Side-chain swaps in a minibinder for a PilZ domain protein

The target was a PilZ domain-containing protein from Pseudomonadota.

Target sequence: MNFPSTNDFLENFGLEPLEEDPSMAYCRYVKMAPAEELEVDISFSAVADSFQAVLRCSRREVVTLSSEKVRSIKIQNDALGSGVHVVFDIHGVTSEALVKLEPELNIRWWTLRSE

Starting binder sequence: SPDGDKKYIYRLEIFPERSGNIIDIFIRLSVEDFETGEIVSAIDIKLTLEIKKENDYSIRIDHPLL

Structure prediction before any mutation:
């Protein structure tokens, strides 16, 4: 499996899934910023090869990023923090995202493209 | 293998930041020359949300660039 387990999320972020659907290998997690009405909602399905990250402020969805051609999802830890690294394809072009969960929330999305 | 003359990195960065009842969401869209690392184009957008007590909010786009 190239998708994180529920144990991986518990061990690295102290998060348990808010939703699961084993028939789709689907999991959904929410990481809340400390004492701030900010959260990131992460969901993915290994059956659908899908990933979604939603940034919410005061229960309103402000940014939604998603992909349905995911190659891998991995937990990434380094000296600057920890998060979820996603590699995916859009029309034959490899793209990547980093959804940082600690110490603060942010989302980075990038792609390398030849002209 | 590369098909074109140049490669570029297209990057979207989203940084939410809270100060009191204000949440700022800083968004940067950029294009970077892969070989030199030079930013050849960038757009910075700030979305500002004001949080009210009863789960109310107001939203404002400050400083639209281009």
């Amino acid at each position: 499996m190239n998708f994180p387990s529920t144990n991986d999320f518990l061990e690295n972020f102290g998060l348990e899934p808010l939703e699961e659907d084993p028939s789709m290998a689907y999991c959904r997690y929410v990481k809340m910023a400390p004492a701030e009405e900010l959260e990131v909602d992460i969901s993915f399905s290994a059956v659908a090869d899908s990933f979604q990250a939603v940034l919410r402020c005061s229960r309103r969805e402000v940014v939604t990023l998603s992909s349905e051609k995911v190659r891998s999802i991995k937990i990434q830890n380094d000296a600057l923090g920890s998060g979820v690294h996603v590699v995916f394809d859009i029309h034959g072009v490899t793209s990547e995202a980093l959804v940082k969960l600690e110490p603060e929330l942010n989302i980075r999305w990038w792609t390398l493209r030849s002209e | 293998s590369p098909d074109g003359d140049k490669k570029y990195i297209y990057r979207l960065e989203i940084f939410p930041e809270r100060s009191g009842n204000i949440i700022d969401i800083f968004i940067r869209l950029s294009v970077e020359d892969f070989e030199t690392g030079e930013i050849v184009s960038a757009i910075d957008i700030k979305l500002t949300l004001e949080i009210k007590k009863e789960n109310d909010y107001s939203i404002r786009i400050d400083h639209p660039l281009l």

All structures and binding outcomes here were predicted by computation, and none was measured.

The first step made two swaps in the binder, p.Ile9Leu and p.Leu65Phe. Ile9, in the first strand, lay against target Trp110, while the loop residue Leu65 had no steady partner. Due to this pair, the predicted interaction was reinforced, and the design became the parent sequence. Leu9 reached both Trp110 and Leu112 of the target, and Phe65 met target Thr111 and hydrogen-bonded through the backbone to Arg113. Either gain could have helped.

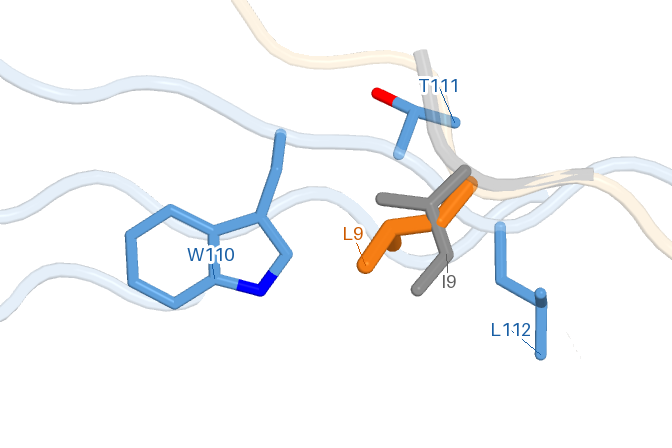
The p.Ile9Leu swap beside target Trp110, Thr111 and Leu112, with the old side chain gray, the new one orange and the target's residues blue. These views use one predicted model apiece and draw its polar contacts as dashes; the text goes by what most predictions agree on, which may be fewer bonds.

Step two combined p.Glu13Thr and p.Lys52Gly. Glu13 formed a salt bridge with target Arg108, and Lys52 sat in a loop without lasting target contact. The call for this pair was that predicted binding was up, so both were carried forward. Thr13 only grazed target Ile107 and Arg108, and Gly52 brushed Ser58. Threonine suits strands and glycine suits turns, but the contacts alone did not explain the gain.

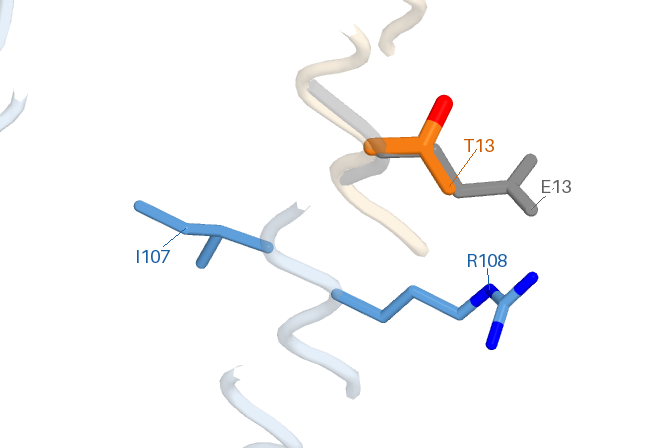
The p.Glu13Thr swap near target Ile107 and Arg108.

Next came p.Pro16Met and p.Arg60Tyr. Pro16 nestled against target Leu38, Leu105 and Asn106, and Arg60, in the fourth strand, rested on target Thr64. Once these were introduced, the modelled interaction weakened sharply, and both were dropped. Met16 traded target Asn106 for Leu55, and Tyr60 added a hydrogen bond to Ser66. Nearby, binder Ile14 and Phe15 lost contacts, suggesting that proline's rigid ring may have held this stretch in place.

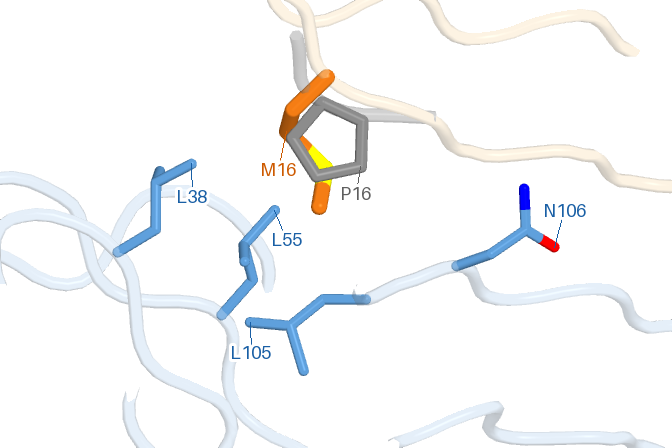
The p.Pro16Met swap among target Leu38, Leu55, Leu105 and Asn106.

Step four tried p.Asp5Asn and p.Phe65Ile, both in loops. Asp5 skimmed target Glu115, while Phe65 engaged Thr111 and Arg113. Predicted binding went far down, and the parent sequence stayed. Asn5 remained peripheral, while Ile65 hardly reached the target, and the bond to target Arg113 shifted to binder Leu66. Branching close to the backbone may have fitted this loop poorly.

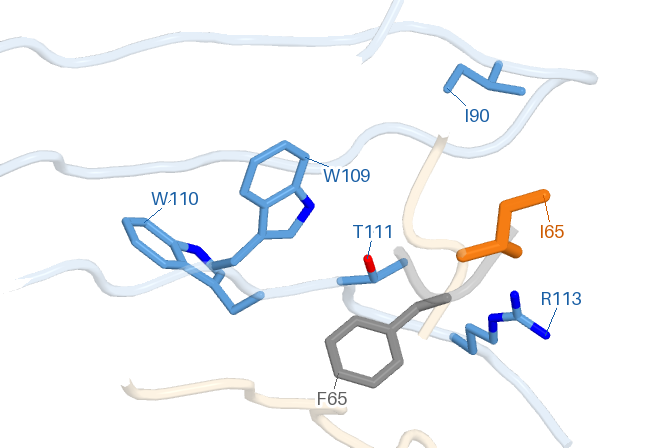
The p.Phe65Ile swap with target Ile90, Trp109, Trp110, Thr111 and Arg113.

Step five brought p.Lys7Arg, p.Lys53Arg and p.Ser58Asn. Lys7 leaned on target Leu112, Lys53 had no regular partner, and Ser58 grazed target Glu61 and Val62. The predicted affinity conferred by the trio exceeded that of the parent sequence, which it replaced. Arg7 extended to target Ser114, the other two gained no contacts, and binder Arg60 picked up a hydrogen bond to target Gln52. Arginine's longer reach may have helped, though no swap was tested alone.

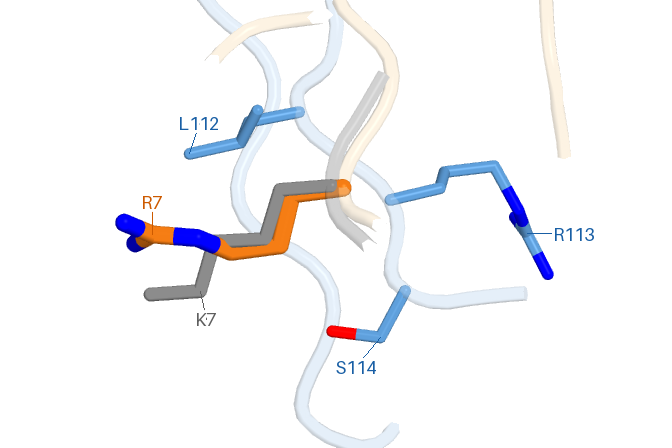
The p.Lys7Arg swap alongside target Leu112, Arg113 and Ser114.

Step six paired p.Phe15Glu with p.Arg60Lys. Phe15 covered target Asn106 and Arg108, and Arg60 contacted target Gln52 and Thr64. Introducing these into the binder lowered its predicted affinity, so neither was kept. Glu15 made no salt bridge with target Arg108 and only brushed Asn106, while Lys60 scarcely met Thr64. Both old side chains had flat groups that probably covered the surface better.

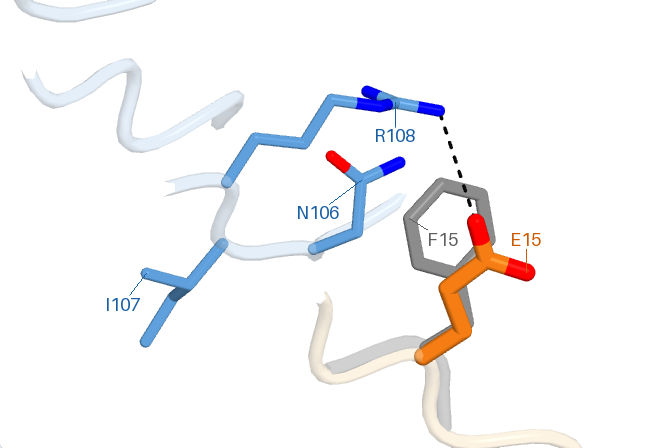
The p.Phe15Glu swap near target Asn106, Ile107 and Arg108.

Then came p.Tyr10Asn, p.Leu12Ala and p.Tyr57Phe. Tyr10 lay along target Arg113 and hydrogen-bonded to Glu115, Leu12 touched target Leu65, and Tyr57 skimmed target Glu61 and Val62. Due to these swaps, the computed interaction was badly undermined, and they were discarded. Asn10 bonded to target Arg113 but lost Glu115, Ala12 exchanged Leu65 for Trp109, and Phe57 stayed marginal. Backbone pairing survived at 10 and 12, so lost side-chain bulk was a plausible cause.

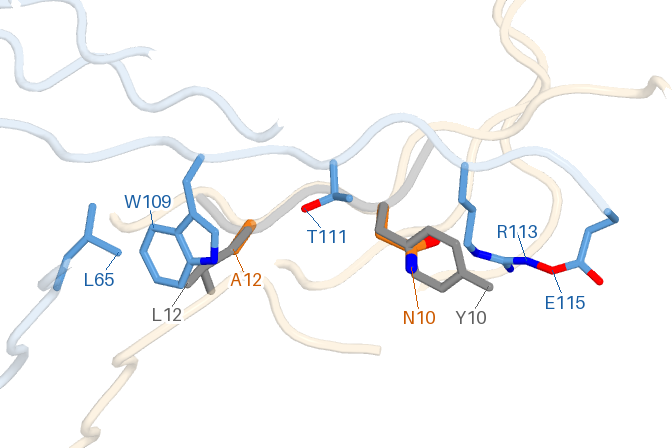
The p.Tyr10Asn and p.Leu12Ala swaps with target Leu65, Trp109, Thr111, Arg113 and Glu115.

Step eight made p.Arg11Pro and p.Leu12Phe. Arg11 rested on target Trp110, and Leu12 paired its backbone with target Trp109 while touching Leu65. The prediction here was that binding was steeply down, leaving the parent sequence in place. Both new residues added contacts, Pro11 with target Arg108 and Phe12 with Trp109, but binder Leu9, Tyr10 and Ile14 lost some. Proline lacks a backbone NH and may have distorted the strand, or the phenyl ring may have crowded it.

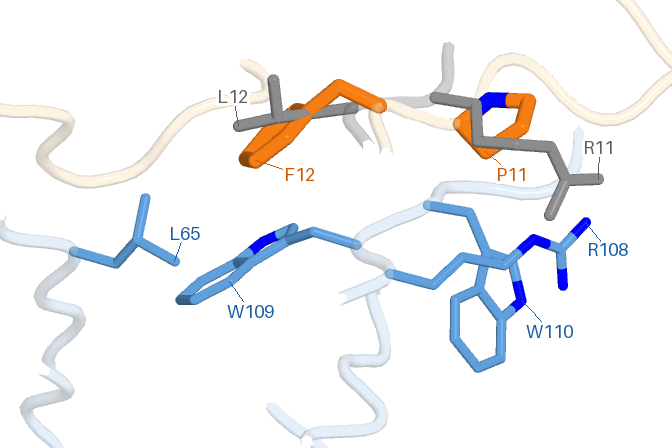
The p.Leu12Phe and p.Arg11Pro swaps against target Leu65, Arg108, Trp109 and Trp110.

Step nine restored two starting residues with p.Thr13Glu and p.Phe65Leu. Thr13 had been grazing target Ile107 and Arg108, and Phe65 sat on target Thr111. Once these were introduced, the modelled interaction persisted about unaltered, and the parent sequence was retained. Glu13 regained its salt bridge to target Arg108, and Leu65 settled on Trp109 and Trp110, keeping the backbone bond to Arg113. Unless their effects cancelled, the earlier gains owed little to these two positions.

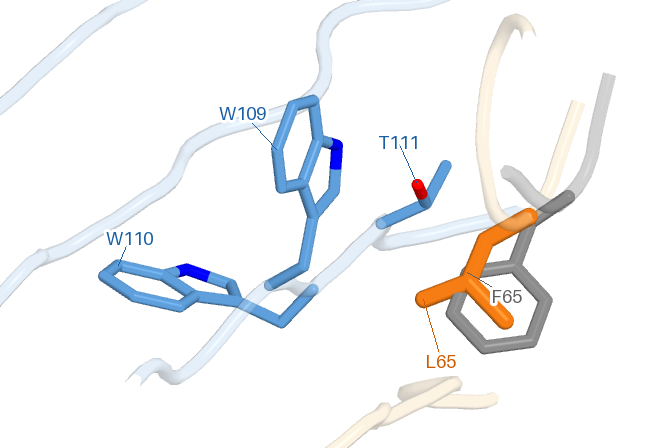
The p.Phe65Leu swap beside target Trp109, Trp110 and Thr111.

Step ten joined p.Phe15Asn to p.His63Ile. Phe15 spanned target Asn106 and Arg108, while His63, in a loop, paired with target Ser66, hydrogen-bonded to Ser67 and touched Glu68. Binding was predicted to fall heavily, and the pair was set aside. Asn15 made only glancing contact. Ile63 reached target Leu65, Phe88 and Trp109 but gave up the Ser67 bond, so extra hydrophobic contact apparently could not make up for what the two rings had supplied.

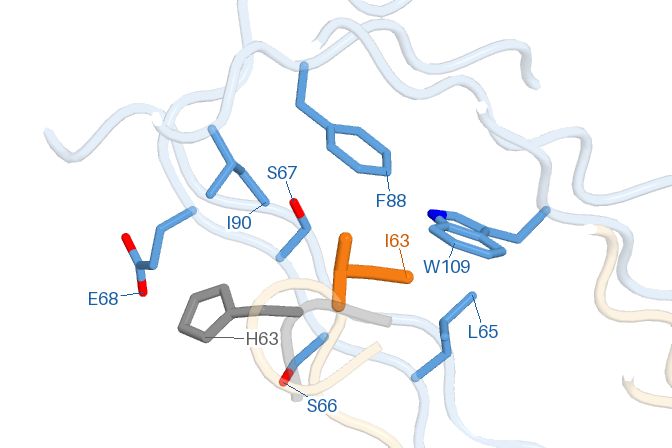
The p.His63Ile swap among target Leu65, Ser66, Ser67, Glu68, Phe88 and Trp109.

The following step tried p.Phe15Tyr, again at the ring over target Asn106 and Arg108, with p.Pro64Met, whose proline touched target Trp109. The expected affinity trailed far behind that of the parent sequence, which stood. Tyr15 hydrogen-bonded to target Glu104 and left Arg108, and Met64 found no stable partner. The hydroxyl may have drawn the ring away, or the loop may have slackened without proline.

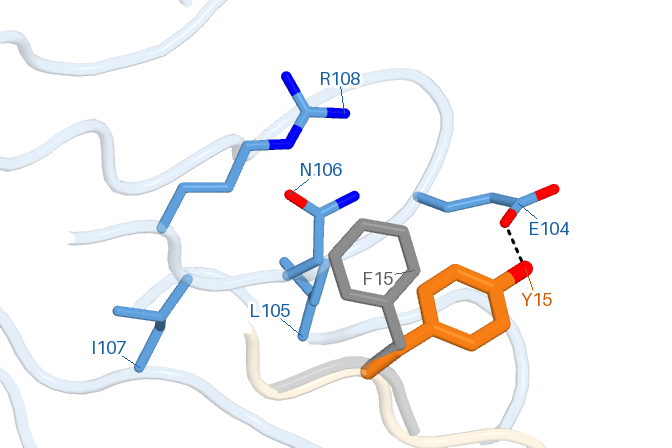
The p.Phe15Tyr swap near target Glu104, Asn106 and Arg108.

Step twelve made p.Arg18Tyr and p.Ile59Ser. Arg18 touched target Ala35, and Ile59 paired its backbone with target Val62 and Thr64. Introducing them greatly lowered the binder's predicted affinity, and they went no further. Tyr18 added target Leu38, but Ser59 lost the backbone bonds. Serine favors strands less than isoleucine does, so the fourth strand may have frayed.

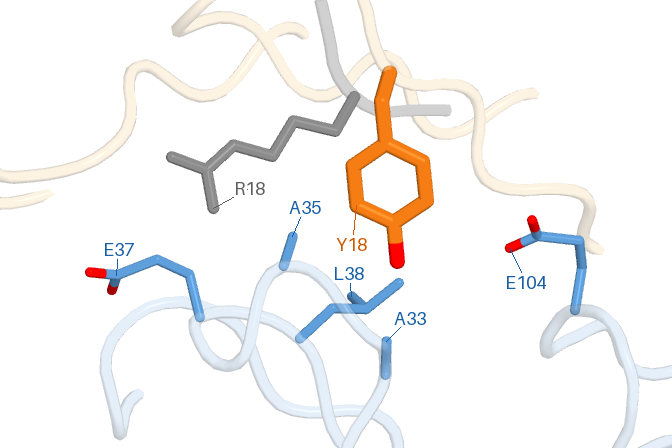
The p.Arg18Tyr swap near target Ala35, Glu37 and Leu38.

Step thirteen combined p.Leu12Met and p.Phe65Leu. Leu12 met target Leu65 and Trp109, and Phe65 met target Thr111 and Arg113. With these swaps, the predicted interaction was essentially undisturbed, and the parent sequence remained. Met12 kept its partners and added side-chain contact with target Trp109, while binder Leu65 again found Trp109 and Trp110. Flexible methionine seemed a reasonable stand-in for leucine.

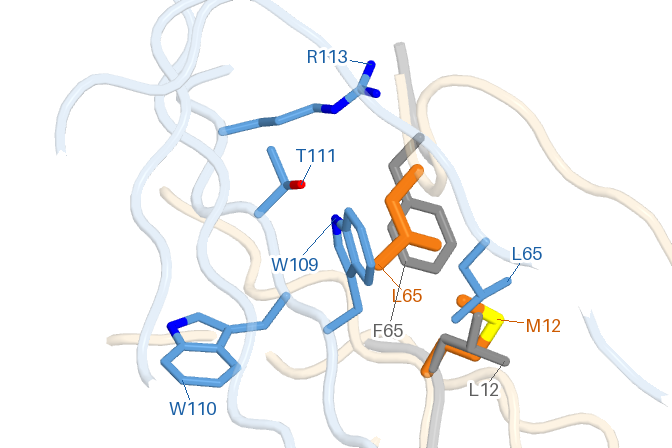
The p.Leu12Met and p.Phe65Leu swaps with target Leu65, Trp109, Trp110, Thr111 and Arg113.

Next were p.Pro16Gln, p.Phe34Tyr and p.Leu47Phe. Pro16 sat among target Leu38, Leu55, Leu105 and Asn106, Phe34 touched target Leu112, and Leu47 grazed target Val62. The call was that computed binding was far down, so none was adopted. Tyr34 and Phe47 changed no partners. Gln16 bonded to the backbone of target Leu105 but lost Leu55 and Asn106, and binder Phe15 lost its contacts. As with methionine, a flexible replacement for proline seemed to unsettle its neighbor.

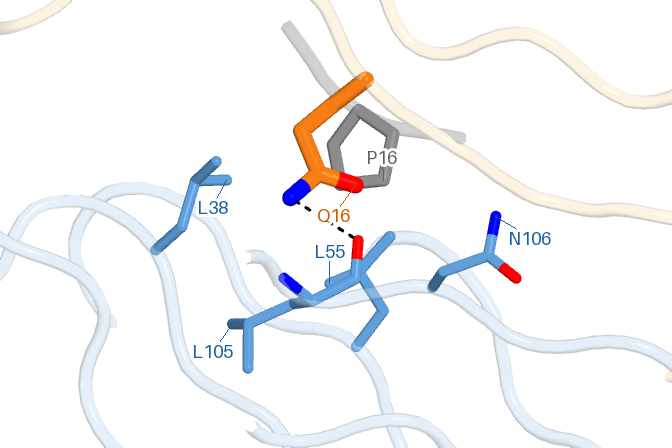
The p.Pro16Gln swap among target Leu38, Leu55, Leu105 and Asn106.

Step fifteen made p.Tyr8Thr and p.Arg11Asp. Tyr8 paired its backbone with target Arg113 and lay against Glu115, and Arg11 rested on target Trp110. Once these were introduced, the predicted interaction weakened greatly, and both were rejected. Asp11 formed a salt bridge with target Arg108, but Thr8 lost its pairing and only skimmed Thr111. That end of the strand had probably come loose.

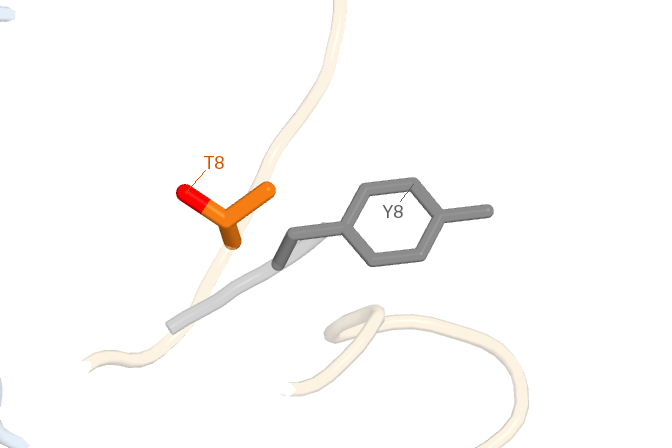
The p.Tyr8Thr swap, with the old binder laid onto the new pose and no target residue close enough to draw.

Step sixteen tried p.Leu9His, p.Leu12Met and p.Arg60Asn. Leu9 covered target Trp110 and Leu112, Leu12 met target Leu65 and Trp109, and Arg60 reached target Gln52 and Thr64. Predicted binding dropped steeply, and the parent sequence held. The complex could not be modelled reliably, leaving no new contacts to interpret. Since Met12 had been tolerated earlier, polar histidine on a hydrophobic patch or the shorter Asn60 seemed likelier causes.

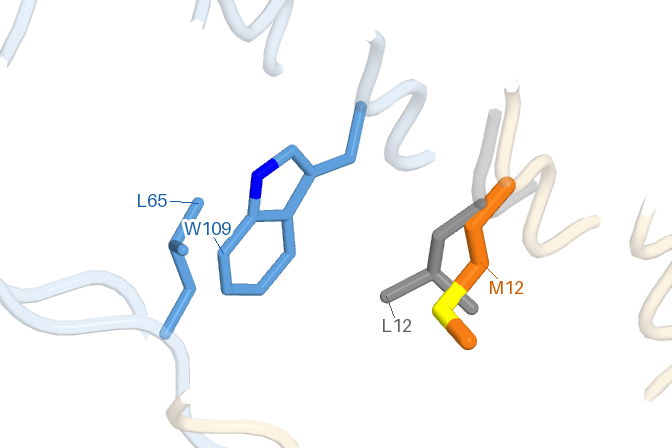
The p.Leu12Met swap with target Leu65 and Trp109.

Step seventeen paired p.Tyr57Phe with p.Ile61Met. Tyr57 skimmed target Glu61 and Val62, while Ile61 paired its backbone with target Thr64 and Ser66 and touched Leu65. The predicted affinity roughly equalled that of the parent sequence, which was kept. Both new residues preserved those contacts, suggesting that similar hydrophobic bulk sufficed. Binder Arg60 lost its bond to target Gln52, so that bond appeared dispensable.

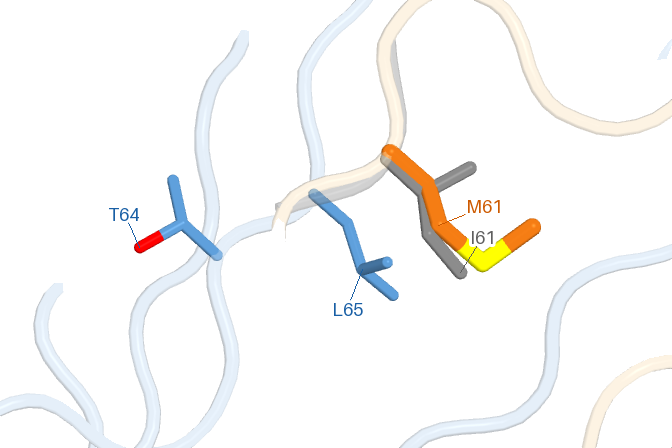
The p.Ile61Met swap beside target Thr64 and Leu65.

The best design overall came from step five and carried p.Lys7Arg, p.Ile9Leu, p.Glu13Thr, p.Lys52Gly, p.Lys53Arg, p.Ser58Asn and p.Leu65Phe. It was predicted to bind far better than the starting binder, with a confidently modelled interface.

Final binder sequence: SPDGDKRYLYRLTIFPERSGNIIDIFIRLSVEDFETGEIVSAIDIKLTLEIGRENDYNIRIDHPFL

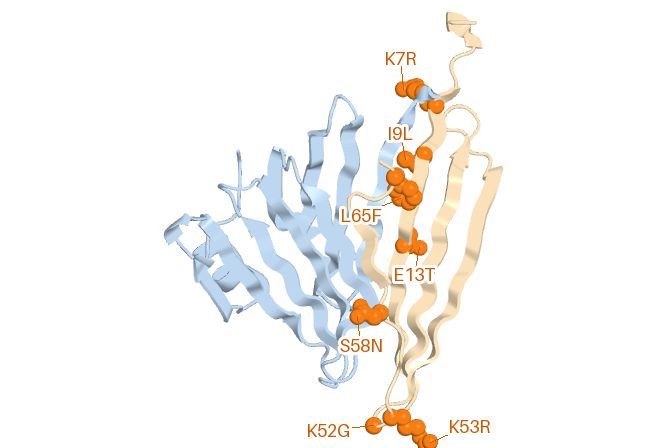
The whole final complex, with the target pale blue, the binder pale orange and the side chains that differ from the start as orange spheres.

The predictions favored a binder that paired backbones with two target strands: binder residues 6 to 14 along target Glu115 to Ile107, and residues 59 to 63 along target Val62 to Ser66. On the first strand, they favored leucine at 9 over target Trp110 and Leu112, tyrosine at 8 and 10, arginine at 7 and 11, leucine or methionine at 12, phenylalanine at 15, and proline at 16 among the target's leucines. Further on, they favored isoleucine at 59, arginine at 60, isoleucine or methionine at 61, histidine and proline at 63 and 64, and phenylalanine or leucine at 65.

Because swaps always came in groups, each preference remained an inference. The predictions argued against proline within the paired first strand, small or polar replacements for its large side chains, and isoleucine at 65. They gave little reason to chase salt bridges to target Arg108, or any new contact that cost backbone pairing.